Engineer: The target is the ATP synthase epsilon chain from Clostridiaceae: MKNFKLIIKTPEKEFYNGDIIRFSCQNKLGKFQILANYEPFITSTIPSISVIHDSQGKEFKLATFNGIMKVRDNEAIFCVDVAEWPEDIDLERAQKAKERAESRLKDRKNIDVERAKLALIRAMTRLDLK

The starting minibinder is: MKIRVSSKLLGFEEEIEPDSVKISIVEKDGSDFWVFTLKVKNRPYIIILPAPGDEEFKNADIRIEFIN

Predicted complex (target, then binder):
């Protein structure tokens, strides 16, 4: 069993710190997985349902949003603007955020389409985590 | 050629003398992002960032400098 250290940080705290087998996440190219002894790698990330497989092989899902990850020397450091466990998701607020983003996308006048798309993706990521 | 890669957010700075450098610009979902593929002593070093004009570029807080 080969492990690497994963550290996930948000602006508020160290969200996760542990030795794990695999971390699955998403960037602009698609889904990717980090394993032990990964080559040096830096990537920005987009909202995704990310997965930690810990040293005991147990799977933990979490929502992670935009951030930057650096993988080097058997360590992955992931600085992300938001990271949330499934039990911390407020489904009612996430559903309302989805509806607001959908409404903004339907209003073709004076809208920031990219900002509205990002808001929609973030809301859907939270809803899909559950 | 030397490349300096640094980030205040991640707390690192390194200088690299790659054997080769490839920059690919990829368009997806109406926006560009950049893929830097460095080769360092037969090992790849890949860096994937938002395009410099993207709002998320500043948030990524990665600086890449090409030094002669």
């Amino acid at each position: 069993m080969k492990n690497f250290k994963l550290i996930i940080k948000t602006p508020e705290k160290e969200f996760y710190n542990g030795d794990i087998i695999r971390f699955s996440c998403q960037n602009k190219l698609g889904k990717f997985q980090i394993l032990a002894n990964y080559e040096p790698f830096i990537t920005s990330t987009i909202p995704s349902i990310s997965v930690i497989h810990d040293s005991q092989g147990k799977e933990f899902k979490l929502a992670t949003f935009n951030g930057i990850m650096k993988v080097r020397d058997n360590e992955a450091i992931f600085c992300v603007d938001v990271a949330e466990w499934p039990e911390d998701i407020d489904l009612e607020r996430a559903q309302k955020a989805k509806e607001r983003a959908e409404s903004r996308l339907k209003d073709r006048k004076n809208i920031d389409v990219e900002r509205a798309k990002l808001a929609l993706i973030r809301a859907m990521t939270r809803l899909d985590l559950k | 050629m030397k490349i300096r890669v640094s980030s205040k957010l991640l707390g690192f700075e390194e200088e690299i003398e790659p054997d080769s450098v490839k920059i690919s610009i990829v368009e997806k979902d109406g926006s560009d992002f950049w893929v830097f593929t460095l080769k360092v002593k037969n090992r790849p070093y890949i860096i994937i960032l938002p395009a410099p004009g993207d709002e998320e570029f500043k948030n990524a807080d990665i600086r890449i400098e090409f030094i002669n």

Analyst: All structures and changes in binding here are computed, not measured.

Engineer: Does L to I at binder position 9, with R to H at 43, push affinity up or down?

Analyst: Down, by prediction, so both are dropped. Loop residue 9 touches target C79 either way. Strand residue 43 trades a salt bridge with target E39 for a hydrogen bond and packing. Losing that charge pairing may hurt, though neither edit is isolated.

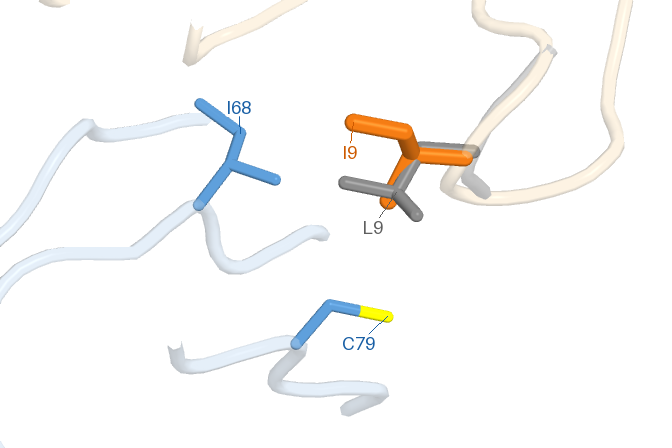
L to I at position 9 near target I68 and C79, with the old side chain gray, the new one orange and target residues blue. Throughout, dashed lines are the polar contacts of just the one model drawn; the description keeps to bonds found in a majority of the models.

Engineer: True or false: S to D at position 24, with N to R at 59, strengthens binding.

Analyst: True, predicted binding improves, and this becomes the baseline. Strand residue 24 has no lasting target contact in either form, while R59, on the binder's helix, grazes target D81. Binder L10 also moves from target I68 and K70 toward G67, V80 and D81. Charge attraction may help, but these contacts don't clearly explain the gain.

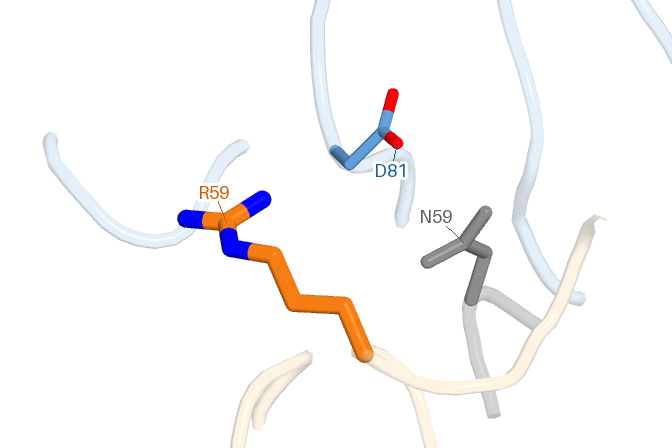
N to R at position 59 near target D81, with the old binder laid onto the new pose.

Engineer: Would L to R at position 10, Y to D at 45 and F to V at 57 strengthen the grip?

Analyst: No, the predicted grip is far weaker. In the baseline, binder L10 lies against target C79 and V80, Y45 covers target P40, F41 and I42, and F57 meets target S44, I46 and N66. The variant cannot be placed reliably, so its contacts are unknown. Charging two of those packing residues and shrinking the third plausibly removes too much hydrophobic surface.

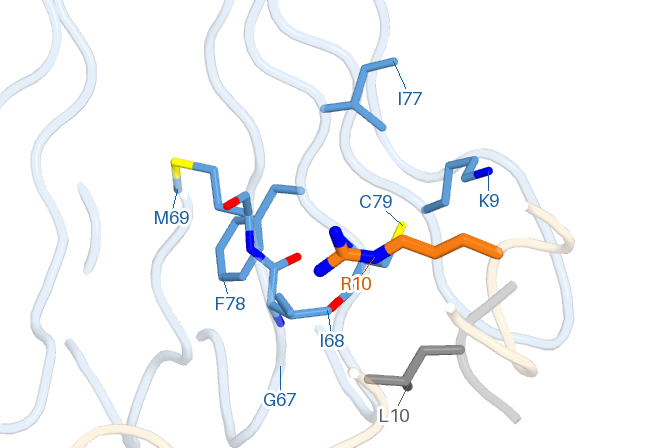
L to R at position 10 near target G67, I68 and C79, with the variant laid onto the baseline's pose.

Engineer: I'd welcome your opinion on L to Y at position 10, R to I at 43 and D to P at 54. Affinity up or down?

Analyst: Far down, in the prediction. Binder Y10 gains hydrogen bonds to target N66 and D81, and I43 rests on target P40, but proline in the loop at 54 removes a salt bridge to target K28. That loss, or the cost of burying tyrosine's hydroxyl, may outweigh the additions.

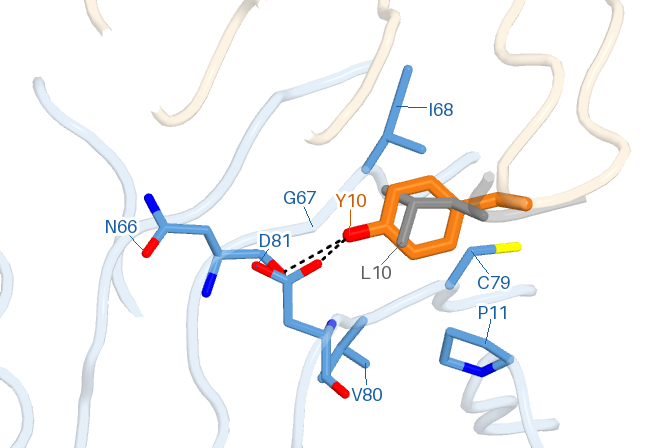
L to Y at position 10 near target P11, N66, C79 and D81.

Engineer: True or false: L to M at position 10, with F to L at 33, strengthens binding.

Analyst: False; predicted binding gets weaker. Binder M10 keeps target C79, V80 and D81 but loses G67, while strand residue 33 still meets target K28 and L29. Flexible methionine may fill the site less snugly than leucine.

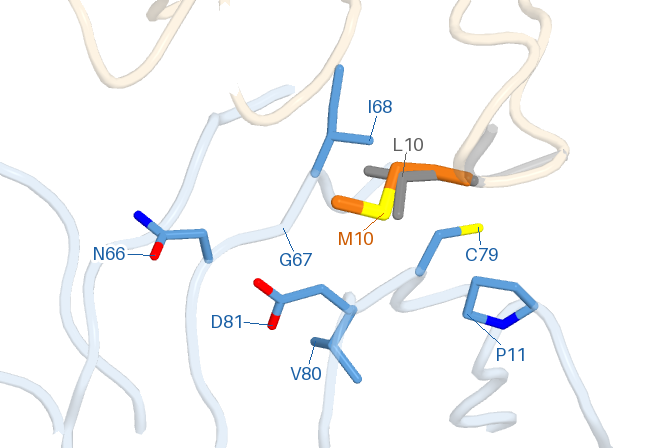
L to M at position 10 near target G67, C79, V80 and D81.

Engineer: Would F to H at position 12, S to M at 31 and F to A at 57 tighten the grip?

Analyst: No, the modelled grip weakens greatly. Binder F12 reaches from its strand to target I42, I68, K70 and C79, whereas histidine only hydrogen-bonds to K70. Binder M31 loses serine's hydrogen bond to target K28, and A57 no longer holds onto the target. Losing both phenyl rings is a likely cause.

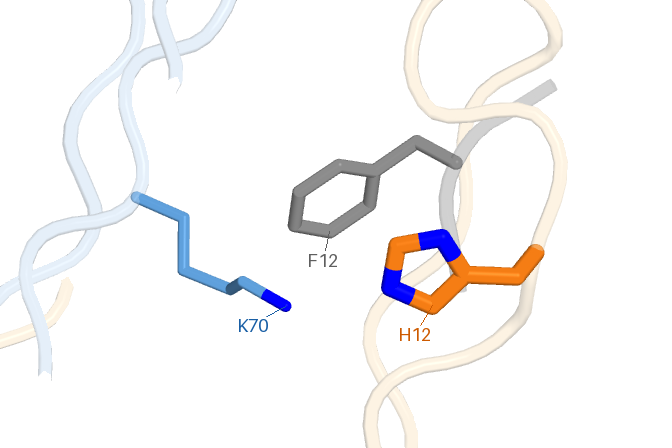
F to H at position 12 near target K70, with the old binder laid onto the new pose.

Engineer: Which way does affinity go with F to M at position 12 and E to K at 55?

Analyst: Sharply down, as computed. Binder M12 keeps target I42 and K70 but loses I68 and C79. Helix residue 55 exchanges contact with target E114 for a salt bridge to D112, and the pose shifts. I infer that the largely hydrophobic patch beneath residue 12 prefers a phenyl ring.

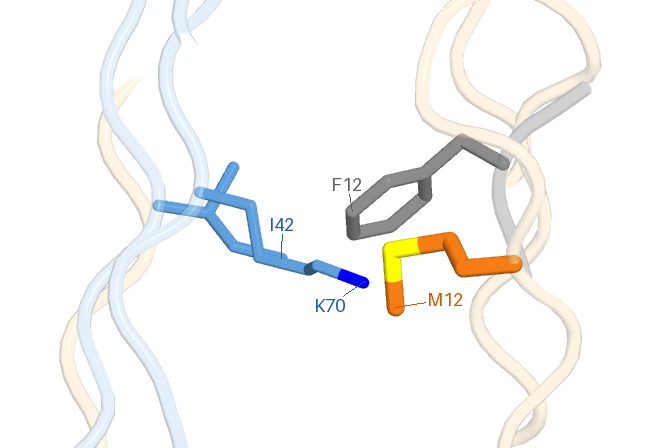
F to M at position 12 near target I42 and K70, with the old binder laid onto the new pose.

Engineer: True or false: F to I at position 33, I to T at 46 and A to L at 60 strengthen binding.

Analyst: True, binding is predicted to improve, and all three join the baseline. Binder L60 reaches from the helix to target N66 and D81, where alanine had no stable contact. Binder T46 keeps the backbone pairing with target I42 and adds one with P40, while I33 still meets target K28 and L29. Both the longer side chain and the extended strand pairing could contribute.

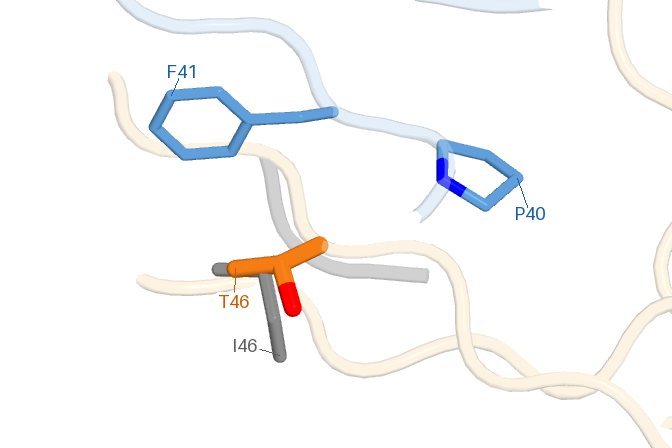
I to T at position 46 near target P40 and F41.

Engineer: Would K to R at position 28, I to M at 48 and L to G at 49 strengthen the grip?

Analyst: No, the predicted grip weakens. Binder R28 holds target L29 as lysine did. Binder M48 retains its backbone pairing but loses target F41, and residue 49 makes only faint contact either way. Poorer packing could be responsible, or glycine could loosen the pairing strand.

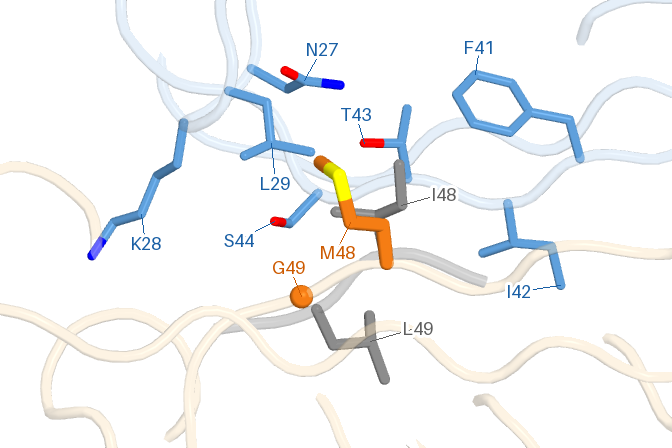
I to M at position 48 and L to G at 49 near target L29, F41, T43 and S44.

Engineer: What about V to N at position 5 with E to I at 56: up or down?

Analyst: Predicted affinity falls steeply. Binder N5 only skims target I42, where valine packed. Binder I56 touches target N66 and G67 but gives up glutamate's salt bridge to target K28 and hydrogen bond to N66. The pose shifts, perhaps because those polar links help position the helix.

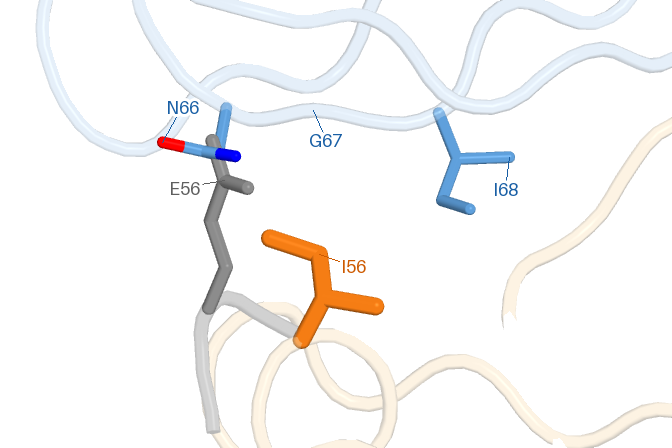
E to I at position 56 near target N66, G67 and I68, with the old binder laid onto the new pose.

Engineer: True or false: K to N at position 28, with L to Y at 49, improves binding.

Analyst: False; modelled binding is weaker. Binder N28 bonds to the backbone of target K28 instead of L29 and stops packing against L29, possibly because it is shorter. Binder Y49, like leucine, hardly reaches target S44 and I68.

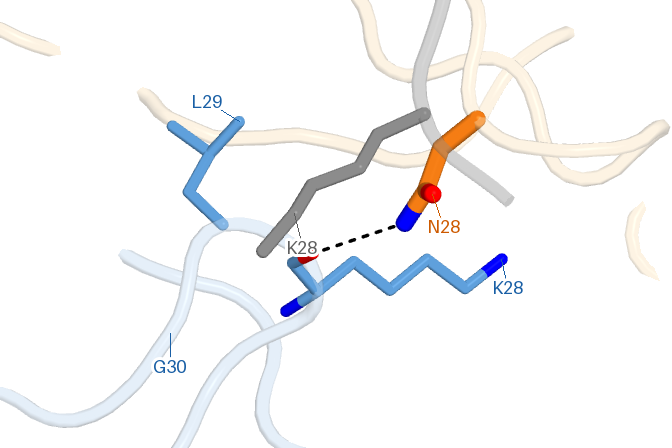
K to N at binder position 28 near target K28, L29 and G30.

Engineer: Would F to W at position 12, K to L at 28 and E to M at 56 give a firmer hold?

Analyst: No, a far weaker one is predicted. Binder W12 keeps phenylalanine's partners, though neighbouring E13 loses its backbone hydrogen bond to target K70. Binder L28 loses the hydrogen bond to target L29, and M56 the salt bridge to target K28. The missing polar links may explain it.

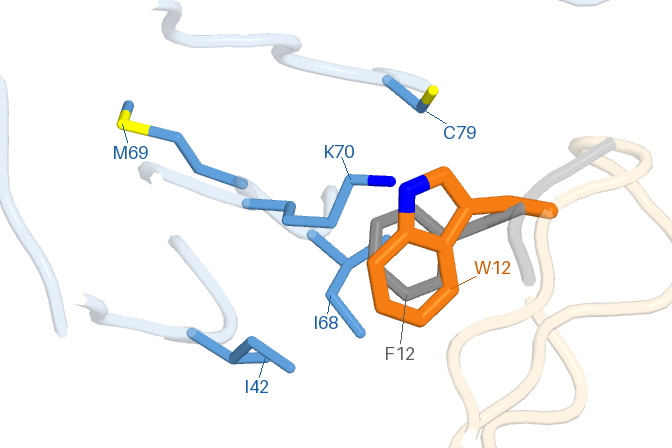
F to W at position 12 near target I42, I68, K70 and C79.

Engineer: Do T to I at position 46, E to H at 56 and L to N at 60 raise or lower affinity?

Analyst: They lower predicted affinity greatly. Binder I46 gains packing against target F41 but loses the backbone bond to P40. Binder H56 leaves target K28 and N66 for E114, and N60 leaves target N66 and D81 for I68. The pose shifts, suggesting the helix has lost its anchors.

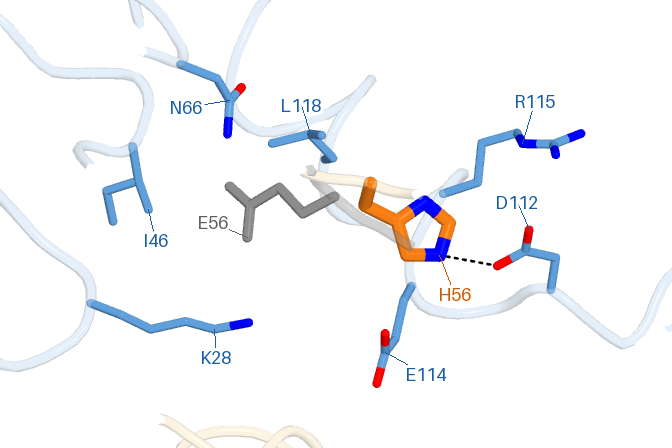
E to H at position 56 near target K28, N66 and E114.

Engineer: True or false: L to W at position 10, with P to D at 44, strengthens binding.

Analyst: False; computed binding is much weaker. Binder W10 spreads onto target T10, P11 and D81, while binder F12 loses target C79, so the large ring may crowd that patch. Binder D44 only grazes target E39 and P40, as proline did, but could repel the glutamate.

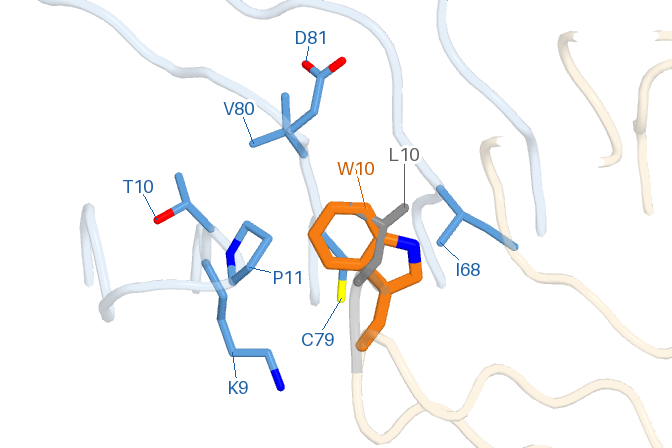
L to W at position 10 near target T10, P11, C79 and D81.

Engineer: Would L to I at position 9, K to R at 28 and P to K at 44 strengthen the grip?

Analyst: No, predicted binding stays roughly where it was, and the baseline stands. Binder residues 9 and 44 remain marginal contacts, and R28 reproduces lysine's hold on target L29. This hints that the earlier losses involving binder I9 or R28 come from their companion edits.

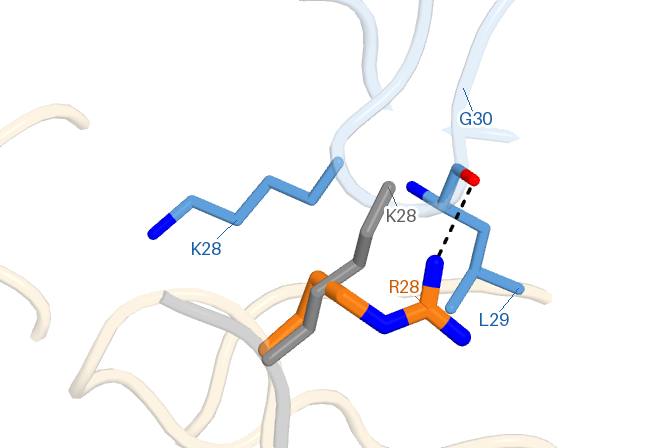
K to R at binder position 28 near target K28, L29 and G30.

Engineer: Your opinion on P to L at position 44 with E to F at 55: up or down?

Analyst: Neither direction, it seems from the prediction, so neither is kept. Binder L44 just brushes target P40. Binder F55 gains packing against target E114, R115 and L118, but neighbouring E56 loses its salt bridge to target K28. Gains and losses may cancel.

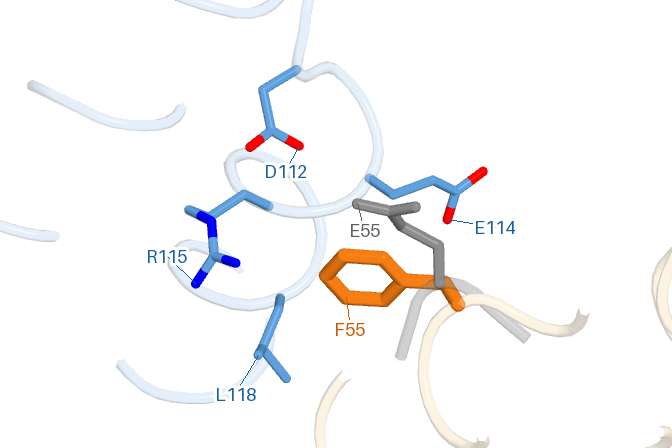
E to F at position 55 near target E114, R115 and L118.

Engineer: True or false: T to V at position 46, with L to K at 60, improves binding.

Analyst: False; it is predicted to weaken a great deal. Binder V46 keeps both backbone pairings and touches target F41, whereas K60 loses target N66 and D81. That points to the missing leucine packing, although the edits aren't separated.

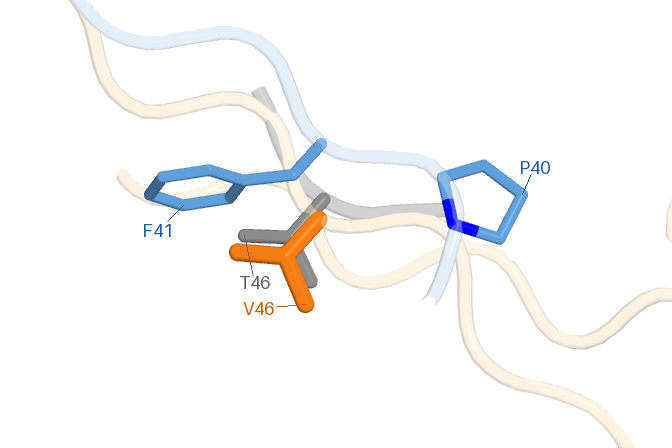
T to V at position 46 near target P40 and F41.

Engineer: Would I to P at position 16, S to N at 31 and L to I at 60 tighten the hold?

Analyst: No, expected binding is about level, and the baseline stays. Binder residue 16 has little contact to lose, and N31 preserves the hydrogen bond to target K28. Binder I60 keeps target N66 and D81 and adds G67, so either branched hydrophobic side chain seems to serve.

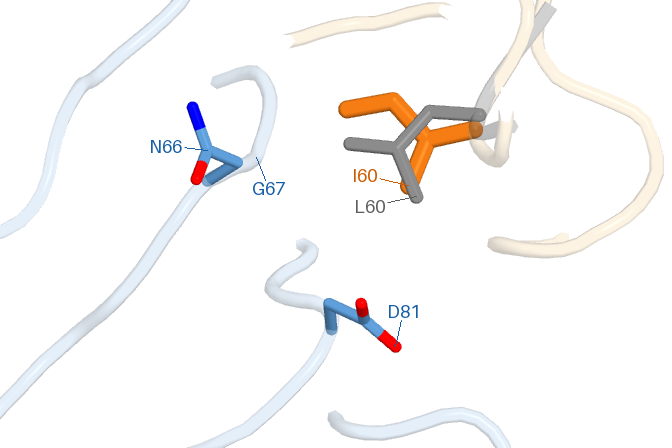
L to I at position 60 near target N66, G67 and D81.

Engineer: Do I to F at position 33, E to P at 56 and R to Q at 59 push affinity up or down?

Analyst: Far down, as modelled. Binder F33 keeps target K28 and L29, but P56 loses the salt bridge to target K28, and Q59 loses the one that arginine makes with target D81 in this baseline. Proline may also distort the helix.

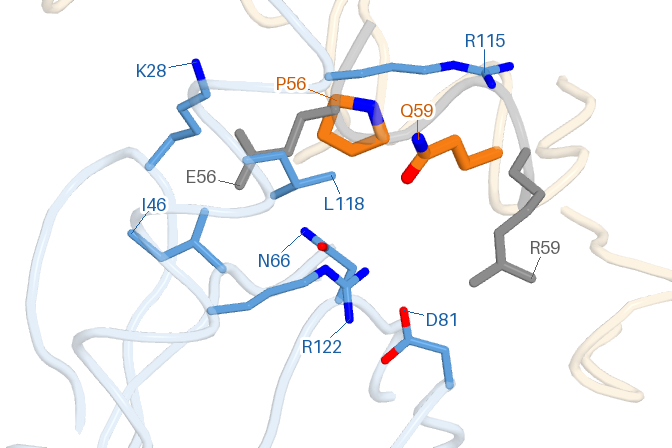
E to P at position 56 and R to Q at 59 near target K28, N66, D81 and L118.

Engineer: Which design comes out best overall?

Analyst: The one from round eight, carrying D24, I33, T46, R59 and L60. It is predicted to bind far better than the start, with a confidently modelled interface: MKIRVSSKLLGFEEEIEPDSVKIDIVEKDGSDIWVFTLKVKNRPYTIILPAPGDEEFKRLDIRIEFIN

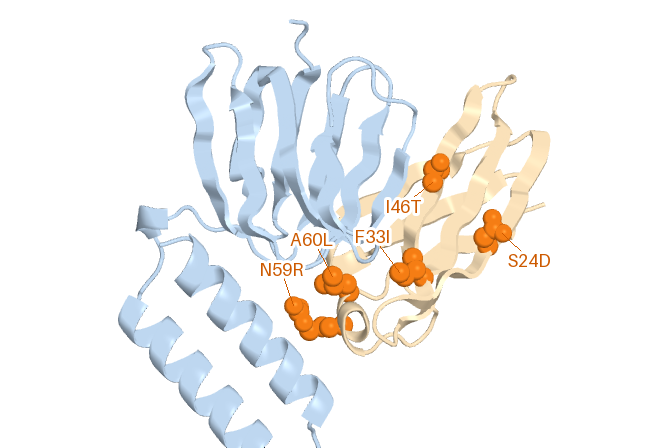
The whole final complex, with the target pale blue, the binder pale orange and side chains that differ from the start as orange spheres.

Engineer: So what does this target want from a binder?

Analyst: Since the edits come in groups, each preference is an inference. The predictions favor a binder strand whose residues 46 and 48 pair with the backbone of target P40, I42 and S44, with binder Y45 and I48 covering target F41. They favor leucine at 10 against target C79 and V80, and phenylalanine at 12 over target I42 and I68.

On the binder's helix, they favor F57 and leucine or isoleucine at 60 around target N66, with E56 facing target K28 and R59 facing target D81. Lysine or arginine suits binder position 28, and a small hydrogen-bonding side chain suits 31.

Binder positions 9, 16, 44 and 55 tolerate some changes. The predictions argue against bulky rings or charge at 10, other side chains in place of F12 or E56, polar residues at 60, and glycine or aspartate in the pairing strand.